Shaping an antibody against a putative gamma-glutamylcyclotransferase

Binding a surface that mixes tyrosines, aliphatic patches, charges and exposed backbone poses a chemical problem: nonpolar groups must be covered without stranding polar groups away from water. An antibody Fv faced that problem on a putative gamma-glutamylcyclotransferase from Flavobacteriaceae. All structures and outcomes were computed, so experiments might show different effects on binding.

Target sequence: MSSIHYIFSYGTLIDDRVQKALFHRSLENTPDVLPGYRIAEKKMYGRYLVVERTGNPQDSVPGYALAVKEEELTIADTYEGESYERITVKLKSGINAWLYVETGSR

Starting Fv: VH: EVQLQQSGAELVKPGASVKLSCTASGFTITNVDIHWVKQRPEQGLEWIGRIIPKIRLIRYDPKFQGKATITADTSSNSAYLQVSSLTSEDTAVYYCARQMHHFNLMDYWGQGTSVTVSS VL: DIQMTQTTSSLSASLGDRVTISCRASQDINNFLNWYQQKPDGTVKLLIYYAKLLASGVPSRFSGSGSGTDYSLTISNLEQEDVATYFCQQVFSSLYTFGGGTKLEIK

This is the structural model for those sequences.
């Protein structure tokens, strides 16, 4: 029995061609919303965008829950890079999903 | 400081090819996608395609398949657009822009390169 | 592919005005809609992403709204620096597409 995990994404992991390049298959993408988070800009080591928790239920980030196998999580980690790490969040639908955040921001 | 520096203006003859460059500073291109966008005189923006160097993935709009070739060279931190078999329809400003993997958006744009195809 | 339509190609308004620029997608794009500003000198900047989120450094007089197929960019308290062409872009599919643009002038 293989474990199903969800990655919440709002970037290139949603793209079918990216999924095929990484996982050698298309994933099941389900639209969802991450409440209590916003997108912020960080300037350390160059400008880039991250998500950060605000605790405000009016803040939200739209995206997709991507259904992955447990062994595929390592592939996603490599693609997202060492500047990001995974944490568990609850989506608006009630699904528990992995979210990539800036390393060290837990 | 994040920058995308594009090569200078080109005046070229019909039937030739042109290769445009886009050099990144303040970040490495292996960690982003690079997009190319065309704008003909007094016209809107047309998405040509993108390259994701980290996974060697290139995607083109079907209108540009066979017309445009996108490449990247990580050793020079640069992306390139080659436009072949030039016609007057290829007279345009060509922009490069970056996309970070986590977000479907183009957050930094180069200054554009003007290409004029003239007989 | 997904077609993006901006029905107003040009718009003239006065300083201090509130203007709204519309964008329609040929299908539901789930708020995967960005807005860009192109200044007369050709400089392009991201303004709004995912329909409603303000990019860093963009004045709060800019706002985005809409969902599904219908989206809008609103500029309140119009300033001279807002003279530009405004483009919507869908990023829902892997083939990104732009609207035709709306040129804004101050009369």
């Amino acid at each position: 029995m293989s474990s199903i995990h969800y990655i919440f994404s709002y970037g290139t992991l949603i793209d079918d061609r990216v999924q095929k390049a990484l996982f050698h298959r298309s994933l099941e993408n389900t639209p969802d919303v991450l409440p209590g988070y916003r997108i912020a800009e960080k300037k350390m080591y160059g400008r880039y965008l991250v998500v950060e928790r605000t605790g405000n239920p009016q803040d939200s980030v739209p995206g997709y829950a991507l259904a992955v196998k447990e062994e595929e999580l390592t592939i996603a980690d490599t693609y997202e890079g060492e500047s990001y790490e995974r944490i568990t969040v609850k989506l608006k639908s009630g699904i528990n999903a992995w979210l990539y955040v800036e390393t060290g921001s837990r | 400081e994040v920058q995308l520096q594009q090569s200078g203006a080109e005046l070229v003859k019909p039937g030739a090819s042109v290769k445009l460059s886009c050099t990144a500073s303040g970040f490495t291109i292996t960690n982003v996608d690079i997009h190319w966008v065309k704008q003909r005189p007094e016209q809107g923006l047309e998405w040509i395609g993108r390259i994701i160097p980290k996974i060697r993935l290139i995607r083109y709009d079907p209108k540009f398949q066979g017309k445009a070739t996108i490449t990247a060279d990580t050793s020079s931190n640069s992306a390139y657009l080659q436009v072949s078999s030039l016609t007057s329809e290829d007279t345009a400003v060509y922009y490069c822009a970056r996309q970070m993997h986590h977000f479907n958006l183009m957050d930094y744009w180069g200054q554009g390169t003007s290409v004029t195809v003239s007989s | 592919d997904i077609q993006m339509t901006q029905t107003t190609s040009s718009l003239s308004a006065s300083l201090g005005d509130r203007v709204t620029i519309s964008c329609r997608a040929s299908q539901d794009i789930n708020n995967f809609l960005n807005w860009y500003q192109q200044k007369p000198d050709g400089t392009v900047k991201l303004l709004i992403y995912y329909a409603k989120l303000l990019a860093s450094g963009v004045p709060s007089r800019f706002s985005g709204s809409g969902s599904g197929t219908d989206y809008s960019l609103t500029i309140s308290n119009l300033e001279q620096e807002d003279v530009a062409t405004y483009f919507c872009q869908q990023v829902f599919s892997s083939l990104y597409t732009f609207g035709g643009g709306t040129k804004l002038e101050i009369k």

Heavy- and light-chain residues carry the prefixes H: and L:, target residues carry none, and numbering is sequential along each chain. Each trial was compared with the reference, the best design up to that point.

In the starting model, CDR-H3 formed backbone hydrogen bonds with Y10, G11 and T12. CDR-H2 lay against R17, V18 and Y79, while light-chain aromatics covered Y10, I39 and Y64.

Trial 1, H:H101→Y, produced a large predicted loss. The histidine had packed against Y79 while its backbone hydrogen-bonded to T12. With tyrosine, the complex could not be modelled reliably. The larger rigid ring may have been hard to fit without disturbing that backbone pairing.

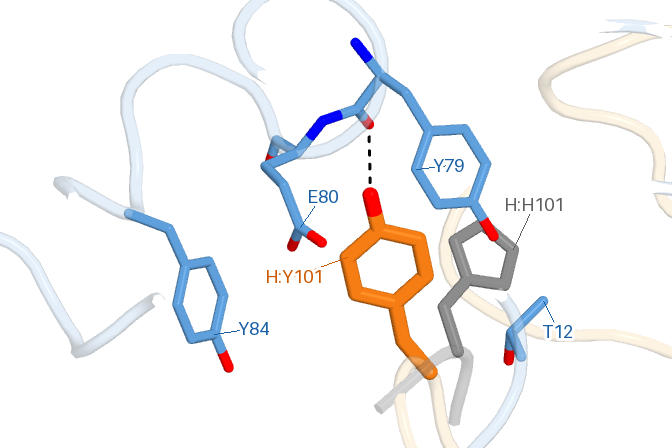
H:H101→Y near T12, Y79, E80 and Y84, with the old side chain gray, the new one orange and target residues blue. These views use one predicted model apiece and draw its polar contacts as dashes; the text follows the consensus of the predictions, so the two can differ.

In trial 2, L:S56→F left the ranking essentially unchanged. Serine had hydrogen-bonded to E41, whereas phenylalanine lay against E41 and K43. The added packing may have offset the missing bond.

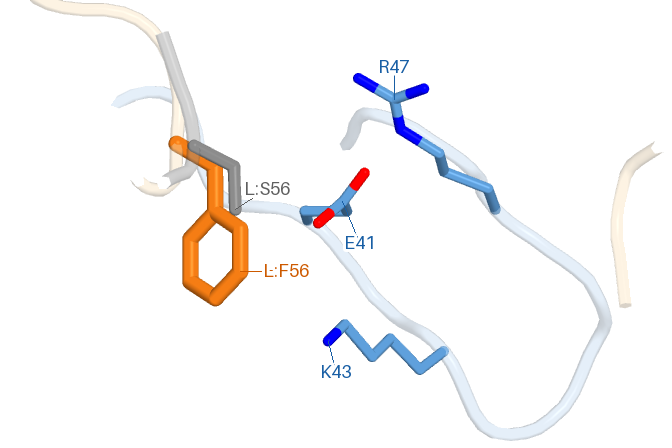
L:S56→F with E41, K43 and R47.

Trial 3, H:L105→M, underperformed in silico. Both side chains packed against L49, so the contacts did not explain the difference. Branched leucine may have filled the space better than flexible methionine.

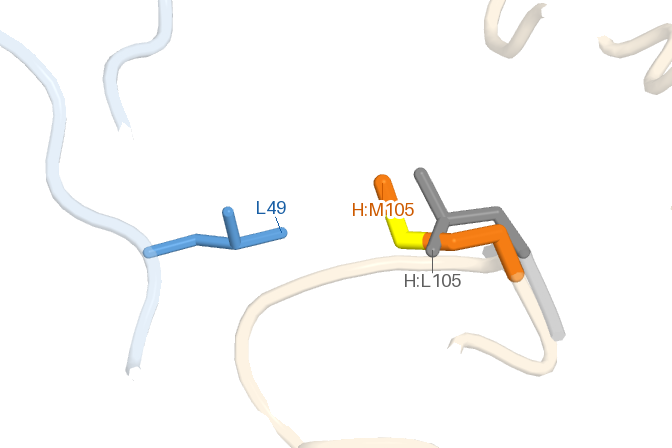
H:L105→M beside L49.

The mutation in trial 4, L:F32→L, was computed to be unfavorable. Phenylalanine had spanned Y10, I14, G63 and Y64, but leucine reached only Y64. Although H:N104 gained a hydrogen bond to the G11 backbone, this patch apparently needed the breadth of the ring.

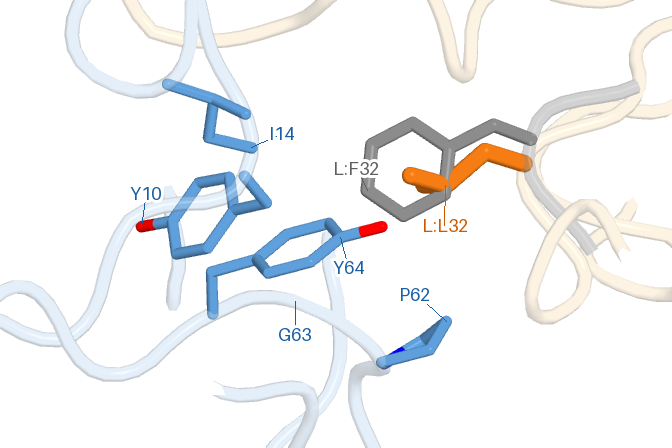
L:F32→L among Y10, I14, P62, G63 and Y64.

Trial 5 combined H:D33→F, H:I52→N and H:F103→L, and ranked lower. H:F33 added packing on T12, and H:N52 remained marginal. H:L103 kept Y10 and L49 but lost the phenylalanine's contacts with I39 and V50. Nearby, H:H102 exchanged its hydrogen bond to E80 for bonds to Y84 and the L49 backbone, and CDR-H2 lost some packing. Poorer hydrophobic filling was a possible cause, though no mutation was tested alone.

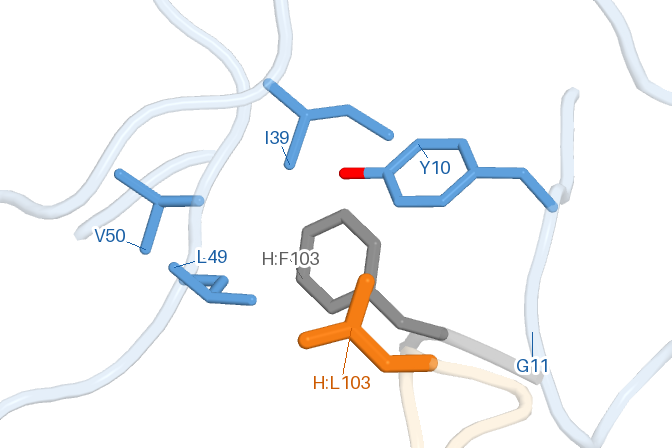
H:F103→L with Y10, G11, I39, L49 and V50.

For trial 6, H:R50→Y, H:R98→E and L:Y50→D, the predicted effect was negative. The H:R50 salt bridge with D15 became a neutral hydrogen bond, and H:R98's bond to the R47 backbone vanished. L:Y50 had bonded to the Y10 backbone and covered Y10, I39 and P62, whereas aspartate touched only P62. L:F32 also slipped off Y10 and G63. Any of these changes could have contributed.

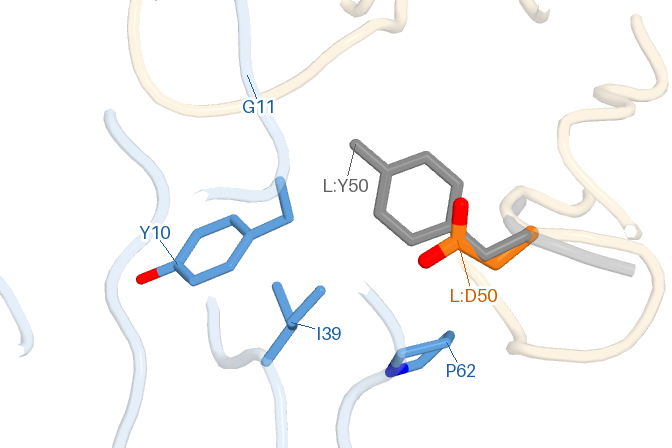
L:Y50→D with Y10, G11, I39 and P62.

Trial 7, H:Y108→H, was neutral in silico. Tyrosine had rested against R47 and histidine only grazed it, suggesting that this packing contributed little.

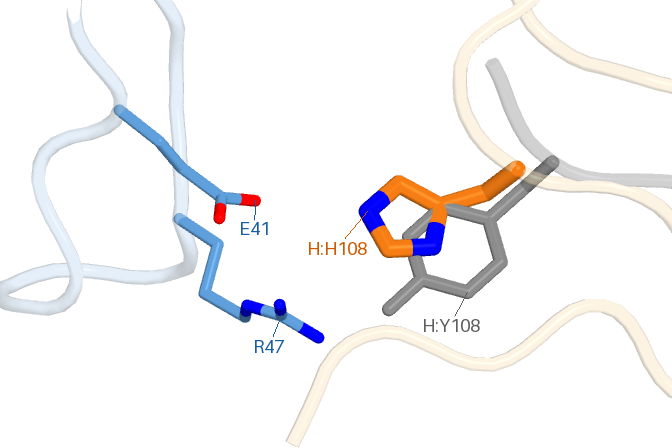
H:Y108→H near E41 and R47.

Trial 8 introduced H:G26→L, L:L53→E and L:S56→E, and ranked far lower. Previously, H:G26 had skimmed Y45 and G46, L:L53 had brushed I39, and L:S56 had bonded to E41. The variant gave no dependable binding geometry. Repulsion between L:E56 and E41, a charge beside nonpolar I39, and the loss of glycine's flexibility were all plausible causes that could not be separated.

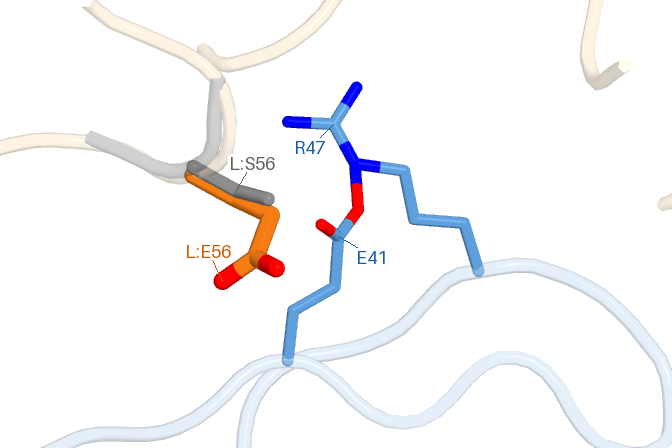
L:S56→E near E41 and R47, with the variant superimposed on the reference pose.

In trial 9, H:Y108→K ranked about level with the reference. Lysine packed against R47 as tyrosine had, despite bringing like charges together. Water may have screened the repulsion.

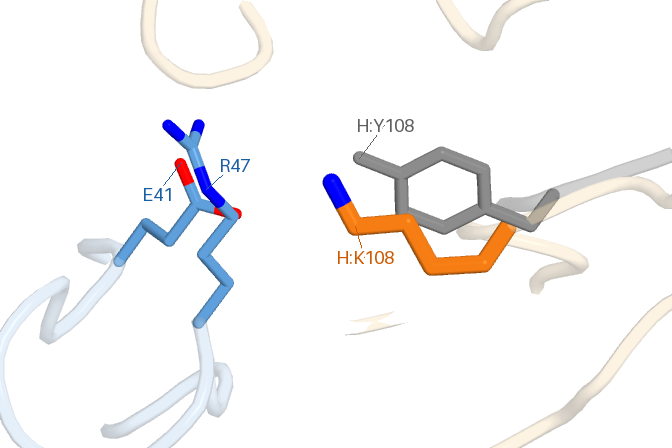
H:Y108→K near E41 and R47.

Trial 10, L:F92→P, gave a predicted gain and became the reference. Neither residue did more than brush Y64. Elsewhere, H:I55 shifted from V18 to L22, H:L57 reached A21, and H:N104 bonded to the G11 backbone. Proline restricts backbone motion and may have acted indirectly through the shape of CDR-L3, since its own contact explained little.

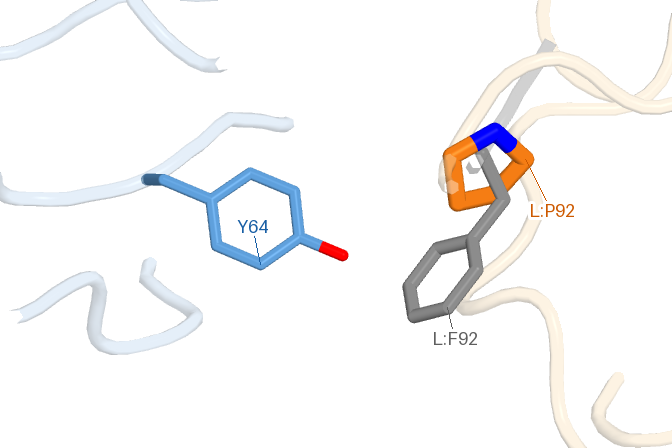
L:F92→P beside Y64.

Trial 11, H:H102→Q, outperformed the reference in silico and was carried forward. Histidine had hydrogen-bonded to E80 and packed against E80 and Y84. Glutamine kept the E80 bond, the Y84 packing and the backbone pairing with G11, and added hydrogen bonds to Y84 and the E80 backbone. Its flexible amide, both donor and acceptor, probably suited these polar partners better, even though CDR-H2 lost its contacts with A21 and L22.

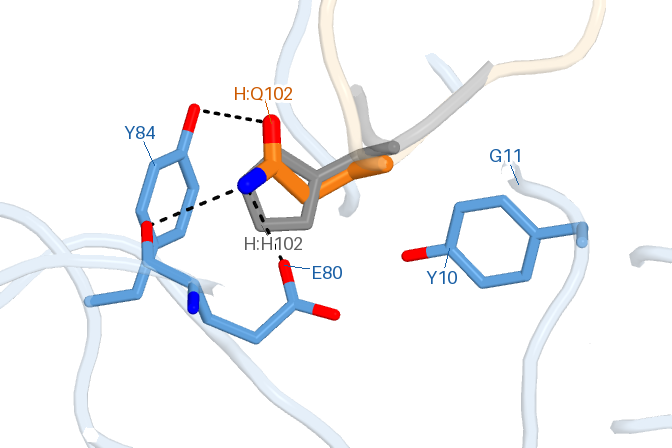
H:H102→Q with Y10, G11, E80 and Y84.

Together, H:D33→V, H:H101→R and L:K52→S in trial 12 were computed to be favorable, and all entered the reference. H:R101 preserved the T12 bonds and Y79 packing while adding hydrogen bonds to the backbone of Y79 and E80. H:V33 stayed marginal, and position L:52 had no persistent target contact before or after. H:F103 reached V51 and CDR-H2 regained A21 and L22, while H:K54 and H:Q102 lost their bonds to the Y79 and E80 backbone, respectively. Unlike a tyrosine ring, arginine's flexible chain could plausibly deliver donors to these carbonyls without crowding, but its contribution was not isolated.

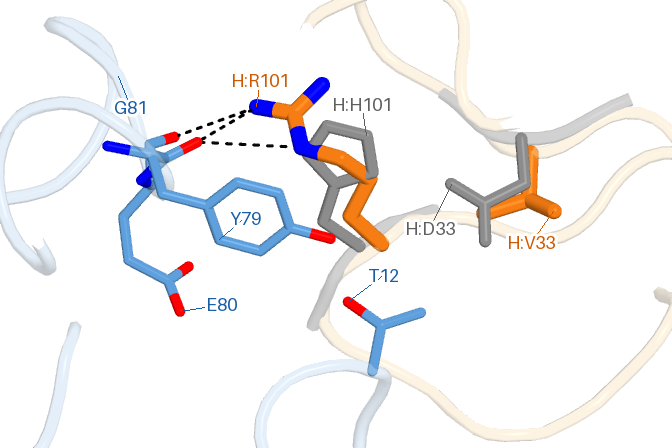
H:H101→R and H:D33→V with T12, Y79, E80 and G81.

Trial 13, H:Y108→E, brought no clear predicted change. Tyrosine, which by then both packed against R47 and hydrogen-bonded to it, gave way to a salt bridge. Since lysine had also been neutral, charge seemed to matter little here.

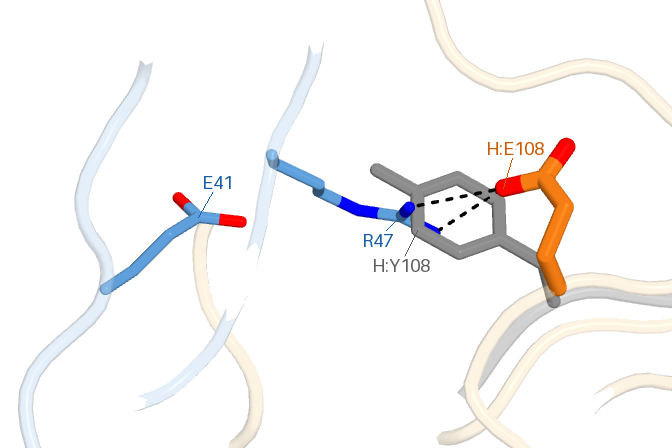
H:Y108→E near E41 and R47.

The predicted effect of L:S56→Y in trial 14 was negligible. Tyrosine gave up serine's bond to E41, packed against E41 and K43, and bonded to K43. As with phenylalanine, different contacts appeared to serve about equally well.

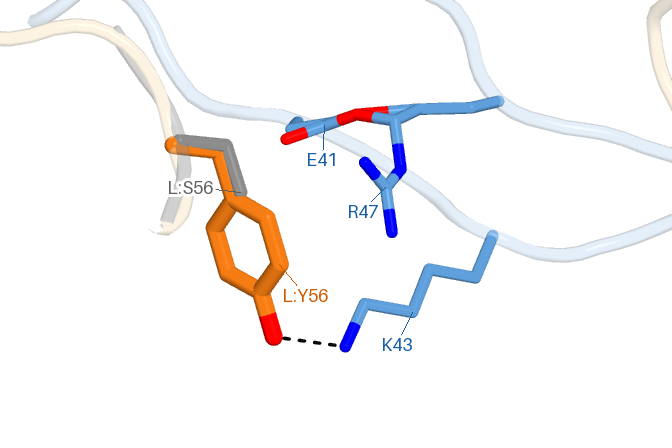
L:S56→Y with E41, K43 and R47.

Trial 15, combining H:L57→F, L:Y49→W and L:Y50→N, underperformed in silico. H:F57 lay against R17 instead of V18 and A21, while L:W49 kept the I39 contact. L:N50 retained only P62, losing the packing on Y10 and I39 and the bond to the Y10 backbone. L:F32 lost Y10 as well. The resemblance to trial 6 pointed toward the removal of L:Y50, although both trials included other mutations.

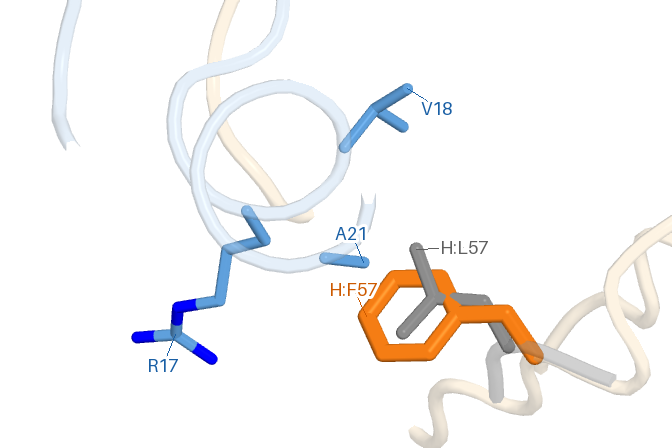
H:L57→F with R17, V18 and A21.

In trial 16, H:F103→M performed on a par with the reference in silico. Methionine held Y10, I39 and L49 but not V50 or V51. The loop lost its backbone pairing with Y10 and G11, while H:Q102 regained its bond to the E80 backbone. The contacts did not readily explain why so much change cost so little.

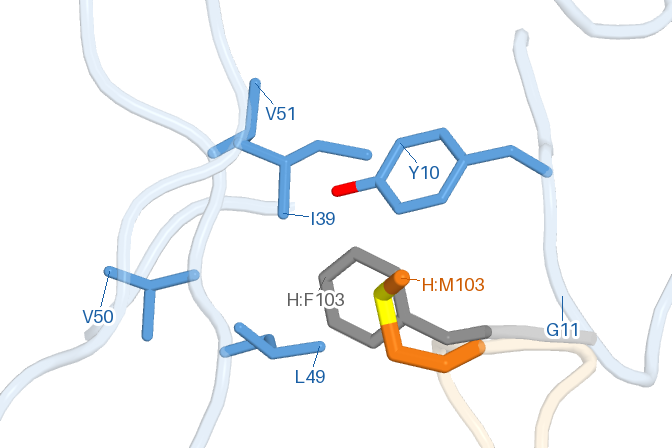
H:F103→M among Y10, G11, I39, L49, V50 and V51.

Trial 17, L:N30→S, was computed to be neutral. Asparagine had packed against P31 and Y64, whereas serine hydrogen-bonded to Y64, apparently an even exchange.

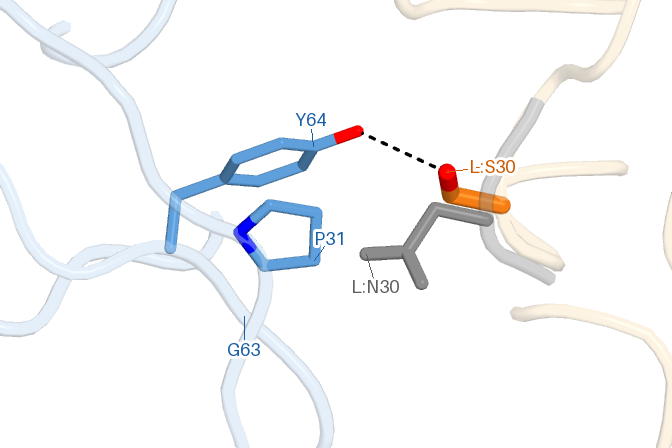
L:N30→S with P31, G63 and Y64.

With H:L57→I in trial 18, the ranking hardly moved. Both isomers covered V18 and A21, so this patch seemed indifferent to where the side chain branched.

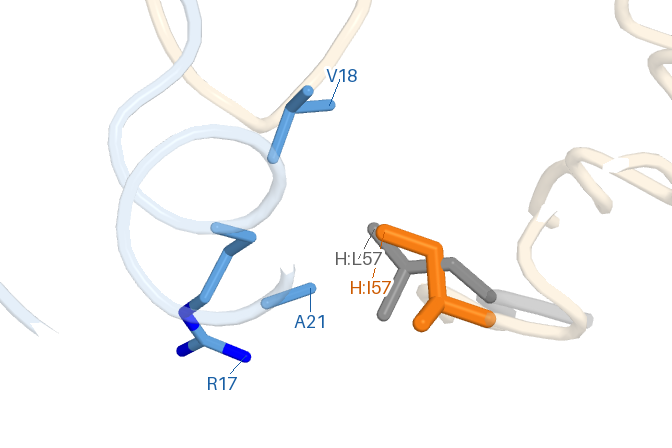
H:L57→I with R17, V18 and A21.

The best design overall came from trial 12 and carried H:D33→V, H:H101→R, H:H102→Q, L:K52→S and L:F92→P. It ranked far higher than the start, with a confidently predicted interface.

Final Fv: VH: EVQLQQSGAELVKPGASVKLSCTASGFTITNVVIHWVKQRPEQGLEWIGRIIPKIRLIRYDPKFQGKATITADTSSNSAYLQVSSLTSEDTAVYYCARQMRQFNLMDYWGQGTSVTVSS VL: DIQMTQTTSSLSASLGDRVTISCRASQDINNFLNWYQQKPDGTVKLLIYYASLLASGVPSRFSGSGSGTDYSLTISNLEQEDVATYFCQQVPSSLYTFGGGTKLEIK

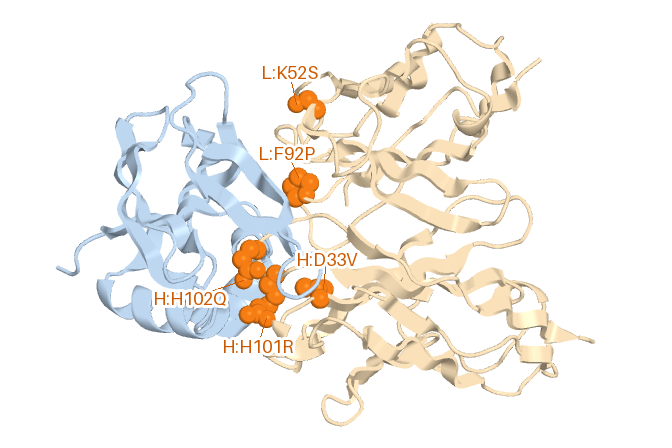
The final complex, with the target pale blue, the binder pale orange and side chains that differ from the start shown as orange spheres.

On this target, the predictions favored a CDR-H3 paired with the backbone from Y10 to T12 and carrying flexible hydrogen-bonding side chains toward Y79, E80 and Y84. These were glutamine at H:102 and, with less certain credit, arginine at H:101. They also favored phenylalanine or methionine at H:103 against Y10, I39 and L49, leucine at H:105, a broad ring at L:32, and proline at L:92. Tyrosine at L:50 over Y10, the H:R50 salt bridge to D15 and the H:R98 bond to R47 appeared worth keeping, on evidence from combined mutations only.

Leucine and isoleucine served equally at H:57, and the single mutations at H:108, L:56 and L:30 made little predicted difference. The models argued against tyrosine at H:101, methionine at H:105 and leucine at L:32, and more tentatively against small polar residues at L:50 or added acids near I39 and E41.